Client: Which surface of the target does this nanobody cover? The target is the SseB protein N-terminal domain-containing protein from Longimycelium tulufanense, and these are my starting sequences, numbered straight along each chain.
Target: MAAAAFARSRRSRTVEQFRRRAVLVIVSTDQRPLIYTARRRRWVIAYSTARLVHGTHRVAAMTGAVLLRRIPPTVGIVLDPGWPHQTILHRGRKPRRAAQPAPVRWAA
Starting nanobody: DVQLVESGGGSVQAGGSLRLSCAASGKPISRYTMGWFRQAPGKEREGVAAGNSYDGSTYYADSVKGRFTVSLDNAENTVYLQMNSLKPEDTALYYCAASADRGYVGIYMFFYDYWGQGTQVTVSS

Predicted starting complex, target first:
């Protein structure tokens, strides 16, 4: 049994950790996550704490698990954008070339 | 695809002003949110200002509010950054960028798809 079968991919472990986190999600007036387009993919914006929320955005509190159920599986998450620990999360499907955006922790 | 070329950089003493230009080609800037970013030596690239001509929305980093103004000229397909009351900490390589999502008016780099090569601004004390 190879050590690789023991360890899940870094992306998989990050999504599992995200599921348990309480986050603040940018939402529309009807409380649905706002979806943005970038890098040929769709994204929602979430924050790990209220202190990190910029401006006057409308946010709703939920767990990562609830958020992932509420958005289509092809929609990714940008967690804590603009902060050094920014994290890019997406489920299983790979868009062409758009899958390479690194977490800000690495790029910033 | 849109191509972006910045110009107007240079050297200026603190308290001075500069106007940067970003000439766009290939697509009209009215299809995009246009943004300005900067990178000082040894620092991460950061957002400065954004705007679009679709609904006139603008957004500014706190460090430049009241000093910098973004404007868009659809007829010339050009975006401007007017920089007043310049400080030595404004010294950086300035980039123009375009977001394909006109509904996004903000300064997070992640949401910008097209980038220019940059123009240098140097502010001496």
């Amino acid at each position: 049994m190879a050590a690789a079968a023991f360890a899940r991919s870094r992306r998989s472990r990050t999504v599992e950790q995200f599921r348990r986190r309480a986050v603040l999600v940018i939402v529309s007036t009807d409380q649905r996550p706002l979806i943005y387009t970038a890098r040929r993919r769709r994204w929602v914006i979430a924050y790990s704490t209220a202190r990190l929320v910029h401006g006057t955005h409308r946010v709703a509190a939920m767990t990562g698990a609830v958020l992932l159920r509420r958005i289509p599986p092809t929609v990714g998450i940008v967690l804590d954008p603009g902060w050094p620990h920014q994290t890019i999360l997406h489920r299983g499907r790979k868009p062409r070339r758009a899958a390479q955006p690194a977490p800000v922790r690495w790029a910033a | 695809d849109v191509q972006l070329v910045e110009s107007g950089g240079g050297s200026v003493q603190a308290g001075g002003s500069l106007r940067l230009s970003c000439a766009a080609s290939g697509k009209p800037i009215s299809r995009y949110t246009m943004g300005w970013f900067r990178q000082a030596p040894g620092k991460e690239r950061e957002g400065v200002a954004a705007g679009n001509s679709y609904d006139g929305s603008t957004y500014y980093a706190d460090s430049v509010k009241g000093r910098f103004t973004v404007s868009l000229d659809n007829a010339e397909n050009t975006v401007y950054l007017q920089m007043n009351s310049l400080k030595p900490e404004d010294t950086a390589l300035y980039y123009c960028a375009a977001s394909a999502d006109r509904g996004y008016v903000g300064i997070y780099m992640f949401f910008y798809d097209y980038w220019g090569q940059g123009t240098q601004v140097t502010v001496s004390s």

Consultant: It covers a mostly nonpolar strand surface with loops around it, and nearly all the contact comes from CDR3. Phe110 reaches the target's Ala38, Arg39, Trp43, Val78 and Ile88, and its backbone hydrogen-bonds to Arg39. Phe111 lies against the target's Tyr36, Ala38, Ile45 and Val78. Tyr108 touches Ile45, Pro81 and Gly82 and hydrogen-bonds to Tyr47 and His54. Tyr104 meets Tyr36, while Asp101 and Asp113 hydrogen-bond to the backbone of Thr37 and Arg39. All of this, structures and binding outcomes alike, is model prediction, and experiments could disagree.

Client: The first design changes four CDR3 residues at once: Y108F, F110W, F111E and D113T. You have just described what the old residues touch. Should I prioritize this set when choosing which binders to make?

Consultant: No, deprioritize it; predicted binding falls sharply, and the starting design remains the incumbent. The model no longer settles on a pose for any of the four. One likely contributor is F111E, which puts a negative charge where a nonpolar ring faced Ile45 and Val78, but the edits are not separated.

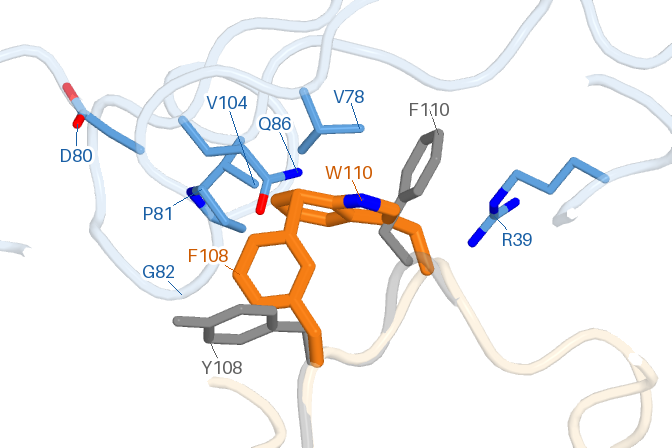
Close-up of F110W and Y108F laid onto the earlier design's pose, with the old side chains gray, the new ones orange and target residues, including Arg39, Val78 and Pro81, blue. Only one of the repeated predictions is pictured each time, with dashes for its possible hydrogen bonds; the discussion ignores those that don't recur across predictions.

Client: Next is a single edit, F110G, at the CDR3 ring that touches the target's Ala38, Arg39, Trp43, Val78 and Ile88. Is predicted binding impaired by it?

Consultant: Yes, badly impaired, so the incumbent stays. No reliable pose remains for Gly110. Because nothing else changes, the loss belongs to this edit. Glycine has no side chain, which probably leaves that nonpolar patch uncovered.

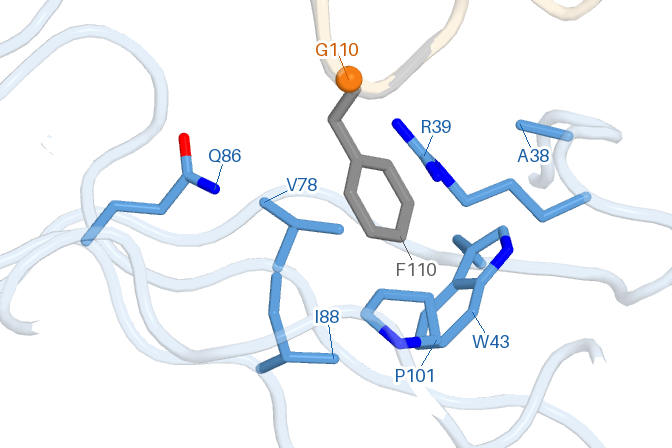
Close-up of F110G laid onto the earlier design's pose, with the target's Ala38, Arg39, Trp43, Val78 and Ile88.

Client: Now G106T with Y108V, both in CDR3. Gly106 has no steady contact; Tyr108 touches Ile45, Pro81 and Gly82 and hydrogen-bonds to Tyr47 and His54. Will the target be bound less tightly?

Consultant: No, more tightly, by prediction, and both edits carry forward into a new incumbent. Val108 keeps Pro81 and Gly82 but gives up Ile45 and both hydrogen bonds. The pose shifts: the binder's Tyr104 gains Ile45, and Phe111 leaves Tyr36. Perhaps the smaller Val108 lets the loop settle differently, though Thr106 still touches nothing steadily and the edits are not tested apart.

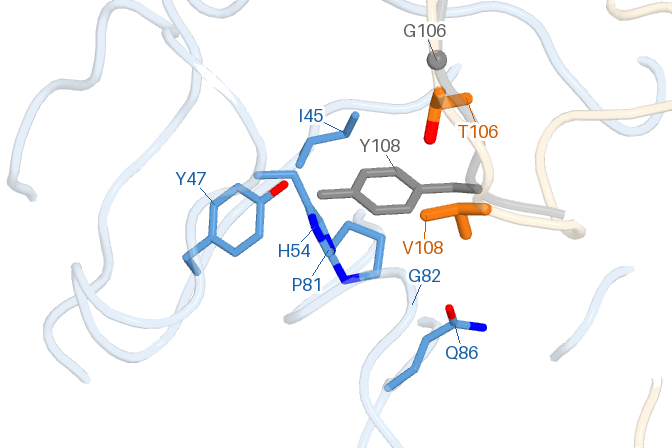
Close-up of Y108V and G106T, with the target's Ile45, Tyr47, His54, Pro81 and Gly82.

Client: The next design combines N52S and D55S in CDR2 with V108Y and D113E in CDR3. Asn52 and Asp55 have no steady contact, Val108 lies on Pro81 and Gly82, and Asp113 hydrogen-bonds to the backbone of Arg39. Should I prioritize it?

Consultant: No, deprioritize it; predicted binding drops a long way and the incumbent holds. None of the four residues has a dependable pose. Tyr108 is tolerated in the starting design, so its bulk may suit the shifted pose less well, but four joint edits leave the cause open.

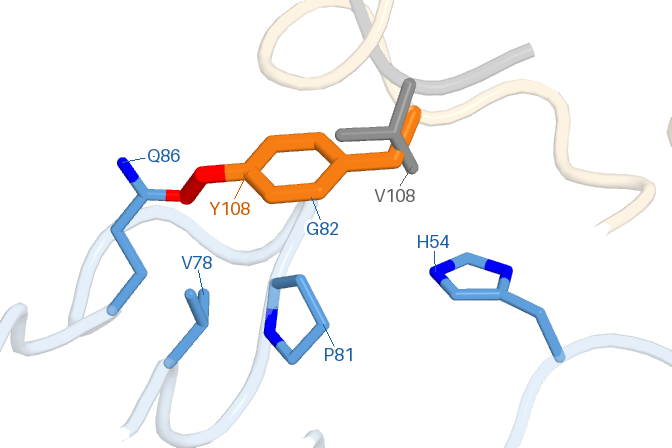
Close-up of V108Y, with the target's His54, Val78, Pro81 and Gly82.

Client: This one joins D55T in CDR2 to A100V, F111L and D113E in CDR3. Asp55 and Ala100 have no steady contact, Phe111 touches Ala38, Ile45 and Val78, and Asp113 hydrogen-bonds to the backbone of Arg39. Is predicted binding impaired?

Consultant: Not at all; it is enhanced, and all four edits join the incumbent. Val100 now meets Thr37, and Leu111 moves to Tyr36. Glu113 keeps the hydrogen bond and adds contact with Ala38 and Arg39, where its negative charge plausibly suits the arginine. Thr55 touches nothing steadily. As the pose shifts, the binder's Tyr59 in CDR2 gains hydrogen bonds to the backbone of His54 and Thr56 and contact with Gly55, while Tyr104 loses Ile45 and Val108 loses Gly82. No single edit can claim the gain.

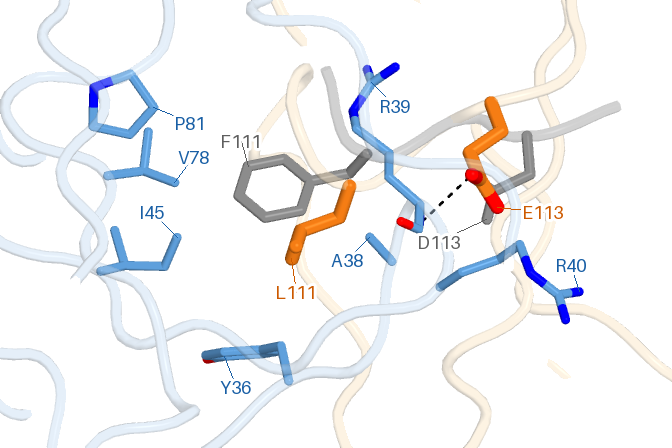
Close-up of F111L and D113E, with the target's Tyr36, Ala38, Arg39, Ile45 and Val78.

Client: Two more in CDR3: T106V and E113M. In the incumbent, Thr106 hydrogen-bonds to the target's His57, and Glu113 lies along Ala38 and Arg39 with a hydrogen bond to the Arg39 backbone. Will the target be bound less tightly?

Consultant: Yes, less tightly, by prediction, so the incumbent stays. Val106 touches Tyr36 and His57 without the hydrogen bond, and Met113 keeps only contact with Arg39. Val108 gains Ile45, which evidently does not compensate. Methionine carries no charge to pair with Arg39, a likely part of the loss, though the two edits come together.

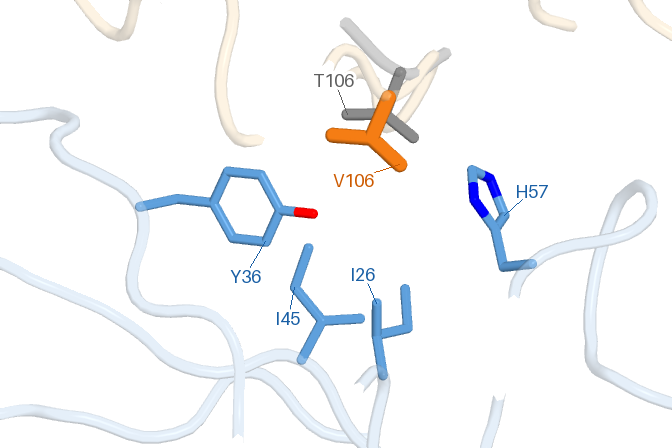
Close-up of T106V, with the target's Ile26, Tyr36, Ile45 and His57.

Client: Then V108Y with E113D, which restores two starting residues in CDR3. Val108 rests on Pro81; Glu113 touches Ala38 and Arg39 and hydrogen-bonds to the latter's backbone. Should I prioritize it?

Consultant: No, deprioritize it; predicted binding falls steeply and the incumbent is unchanged. Neither residue keeps a trustworthy pose. Both work in the starting design, so the surrounding loop may now fit a smaller residue at 108 and a longer acid at 113, but the pair does not say which matters more.

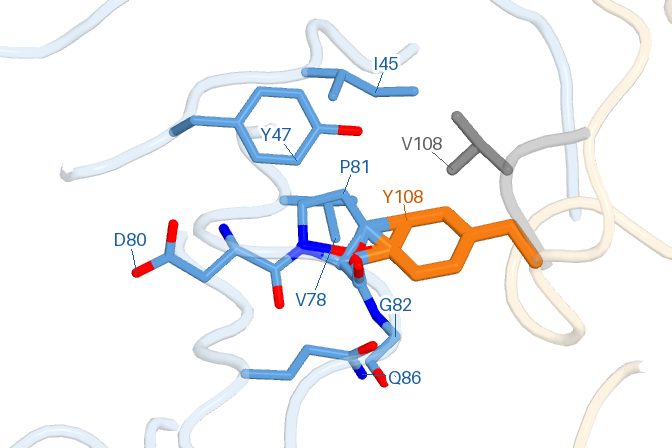
Close-up of V108Y, with the target's Ile45, Tyr47, Val78, Pro81 and Gly82.

Client: The next design has Y59F in CDR2 plus D101S, F110L and L111V in CDR3. Tyr59 hydrogen-bonds to the backbone of His54 and Thr56 and touches Gly55 and His57. Asp101 touches Tyr36 and hydrogen-bonds to the Thr37 backbone, Phe110 sits among Arg39, Trp43, Val78 and Ile88, and Leu111 meets Tyr36. Is predicted binding impaired?

Consultant: Yes, heavily impaired; the incumbent stays. Leu110 keeps its backbone hydrogen bond to Arg39 but loses side-chain contact with Arg39, Trp43 and Ile88, touching Val78 and the target's Trp106 instead. Its smaller, non-aromatic side chain probably covers the patch less well. Phe59 keeps Thr56 and His57 without hydrogen bonds, Ser101 keeps its hydrogen bond, Val111 still meets Tyr36, and Val108 gains Ile45. The shares of blame stay unknown.

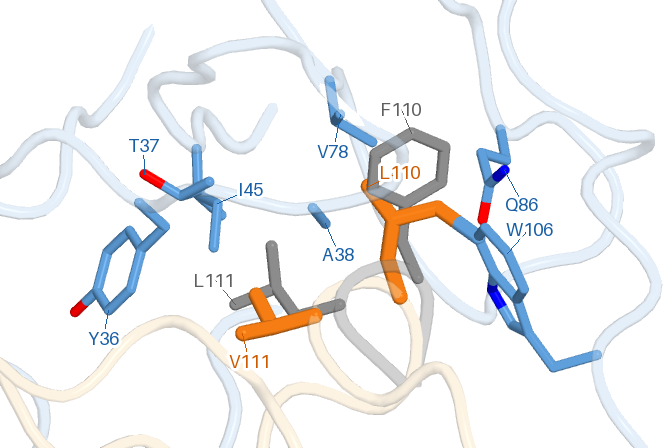
Close-up of F110L and L111V, with the target's Tyr36, Ala38, Ile45, Val78 and Trp106.

Client: Now Y59F in CDR2 with T106G, L111M and E113D in CDR3. The incumbent is the same, so Tyr59 holds the His54 to His57 loop, Thr106 hydrogen-bonds to His57, Leu111 meets Tyr36 and Glu113 pairs with Arg39. Will the target be bound less tightly?

Consultant: Yes, far less tightly, by prediction, and the incumbent remains. All four residues lose a reliable pose. Gly106 has no side chain with which to reach His57, which may contribute, but the bundle hides each edit's share.

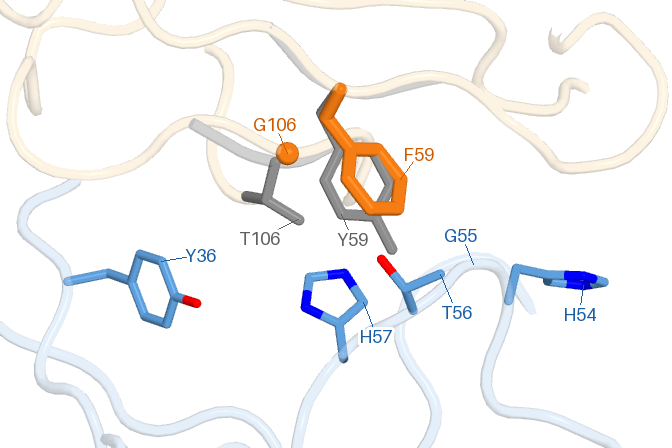
Close-up of Y59F and T106G laid onto the earlier design's pose, with the target's Tyr36, His54, Gly55, Thr56 and His57.

Client: Next come Y59D in CDR2 and V100L, D101G and Y104F in CDR3. Tyr59 and Asp101 have the contacts already given, Val100 touches Thr37, and Tyr104 touches Leu34 and Tyr36. Should I prioritize this design?

Consultant: No, deprioritize it; predicted binding falls by a wide margin and the incumbent holds. The pose shifts. Asp59 hydrogen-bonds to the Thr56 backbone and to His57, yet Leu100 only grazes Thr37, and Phe104 keeps Tyr36 but not Leu34. Gly101 makes only marginal contact with Thr37 and the target's Trp106; lacking a side chain, it cannot replace aspartate's hydrogen bond, a plausible part of the loss.

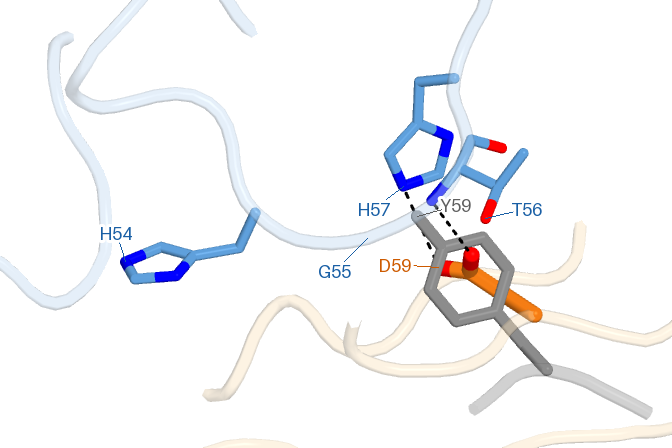
Close-up of Y59D, with the target's His54, Gly55, Thr56 and His57.

Client: A smaller change in CDR3: Y104F and F110Y. Tyr104 touches Leu34 and Tyr36, and Phe110 sits among Arg39, Trp43, Val78 and Ile88. Is predicted binding impaired?

Consultant: Yes, impaired, so neither edit is kept. Both new residues retain every contact of the old ones, Tyr110's backbone hydrogen bond included. Tyr59 even gains Thr56, and Val108 and Leu111 gain Ile45. The contacts therefore do not explain the decline; a hydroxyl placed in a largely nonpolar pocket by F110Y is one possibility.

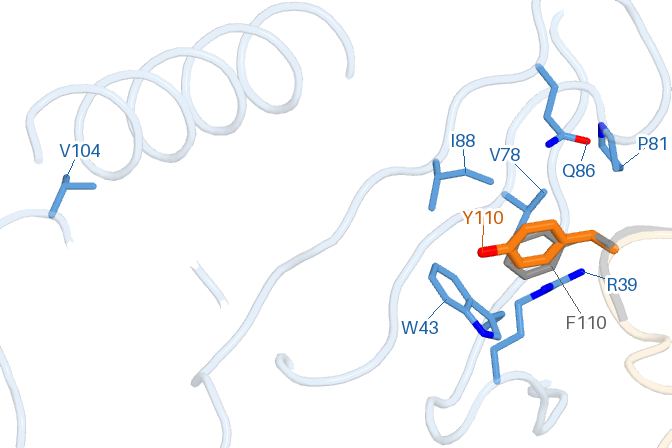
Close-up of F110Y, with the target's Arg39, Trp43, Val78 and Ile88.

Client: Then four in CDR3: Y104F, F110L, L111Y and E113D, against the same incumbent contacts with Leu34, Tyr36, the Phe110 pocket and Arg39. Will the target be bound less tightly?

Consultant: Yes, much less tightly, by prediction; the incumbent stays. No confident placement survives for any of them. Loss of the aromatic ring at 110 may again matter, but this design cannot isolate it.

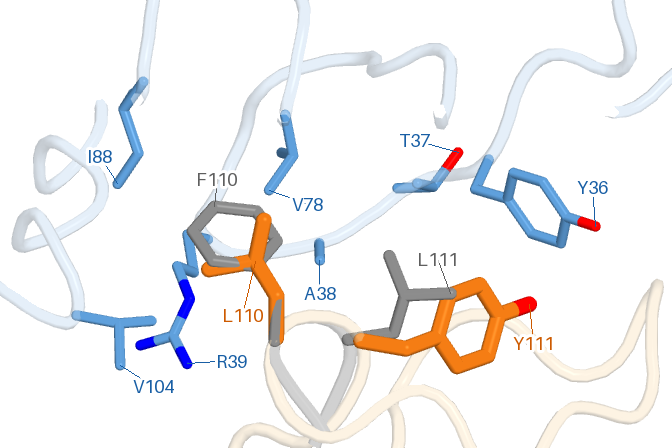
Close-up of F110L and L111Y laid onto the earlier design's pose, with the target's Tyr36, Ala38, Arg39, Val78 and Ile88.

Client: Now F110Y with Y112T, also in CDR3. Phe110 fills its usual pocket, and Tyr112 has only marginal contact with Arg39. Should I prioritize it?

Consultant: No, deprioritize it; predicted binding falls dramatically and the incumbent is untouched. Neither residue is placed with confidence. Threonine is much smaller than tyrosine, so Y112T may disturb the loop, but the two edits are not separated.

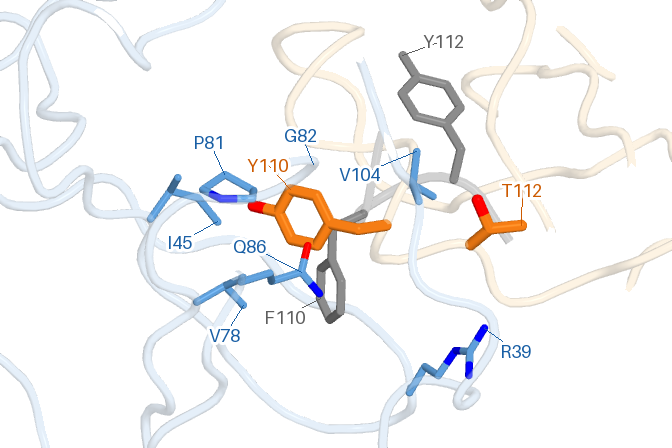
Close-up of F110Y and Y112T, with the target's Arg39, Ile45, Val78, Pro81 and Gly82.

Client: A single CDR3 edit, V108I, where Val108 touches only Pro81. Is predicted binding impaired?

Consultant: No, it is enhanced, and V108I carries forward. Ile108 keeps Pro81 and adds Ile45 and His57, probably because the slightly larger nonpolar side chain covers more surface. Tyr59 loses its hydrogen bond to the His54 backbone and its Gly55 contact, yet the prediction still improves. As the only edit, it earns the credit.

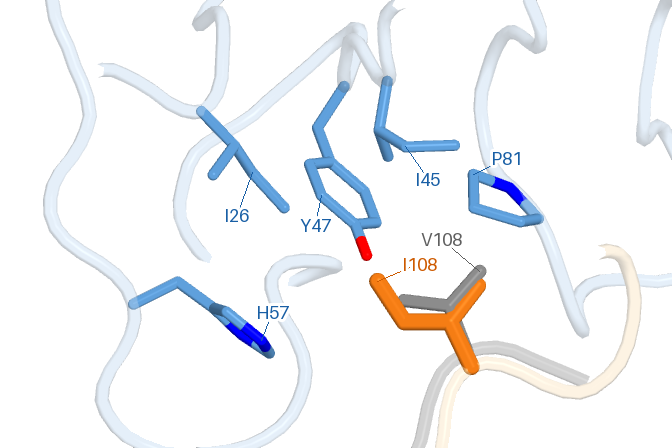
Close-up of V108I, with the target's Ile26, Ile45, Tyr47, His57 and Pro81.

Client: Next, V100L and F110T in CDR3. Val100 touches Thr37, and Phe110 touches Arg39, Trp43, Val78 and Ile88. Will the target be bound less tightly?

Consultant: Yes, far less tightly, by prediction, and the incumbent remains. Neither residue has a reliable pose. Threonine is small and polar, so it likely fills the Phe110 pocket poorly, though V100L could contribute.

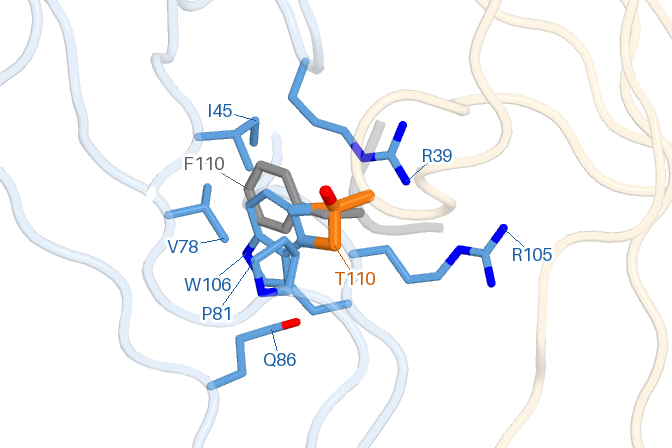
Close-up of F110T, with the target's Arg39, Ile45, Val78, Pro81 and Trp106.

Client: Now Y59F in CDR2 with Y104H in CDR3. Tyr59 hydrogen-bonds to the Thr56 backbone and touches His57; Tyr104 touches Leu34 and Tyr36. Should I prioritize this pair?

Consultant: Yes, prioritize it; predicted binding rises, and both edits enter the incumbent. Phe59 gives up the hydrogen bond but touches Gly55, Thr56 and His57, while His104 keeps Leu34 and Tyr36. The wider contact of Phe59 may help, but the contacts do not settle which edit matters.

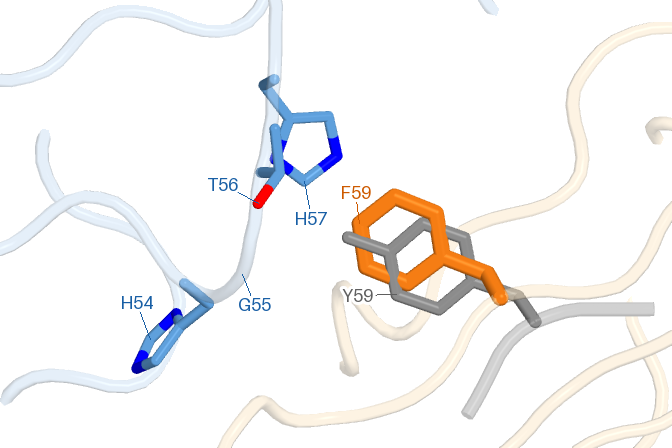
Close-up of Y59F, with the target's His54, Gly55, Thr56 and His57.

Client: Where does that leave the sequence?

Consultant: This last incumbent is the best design overall, predicted to bind far better than the start. It carries D55T, Y59F, A100V, Y104H, G106T, Y108I, F111L and D113E.
Final nanobody: DVQLVESGGGSVQAGGSLRLSCAASGKPISRYTMGWFRQAPGKEREGVAAGNSYTGSTFYADSVKGRFTVSLDNAENTVYLQMNSLKPEDTALYYCAASVDRGHVTIIMFLYEYWGQGTQVTVSS

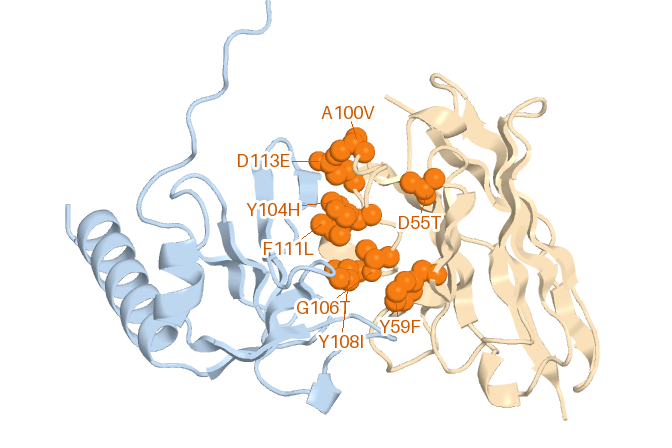
The whole final complex, with the target pale blue, the binder pale orange and the side chains that differ from the start shown as orange spheres.

Client: What does this target want from a binder?

Consultant: The predictions favor a phenylalanine at 110, against Arg39, Trp43, Val78 and Ile88. Glycine fails there on its own, and tryptophan, tyrosine, leucine and threonine appear only in losing combinations. At 108 they favor a compact, branched nonpolar residue: isoleucine beats valine in a clean comparison, and returning to tyrosine loses in both combinations that try it.

Beside Arg39, position 113 suits an acid. Glutamate arrives in a winning group, while methionine, threonine and a return to aspartate all sit in losing ones. Aspartate at 101, bonded to the Thr37 backbone, is best kept, since serine and glycine appear only in losing designs. Threonine at 106 can hydrogen-bond to His57; valine and glycine there accompany losses.

Other preferences are less certain. Leucine at 111 and valine at 100 come in with a winning group, and their tested replacements only with losing ones. Histidine at 104 wins alongside phenylalanine at 59, yet that same phenylalanine also features in two earlier losing designs, so its value may depend on its surroundings. Above all, avoid emptying the Phe110 pocket, placing a charge at 111, or removing the acid that faces Arg39.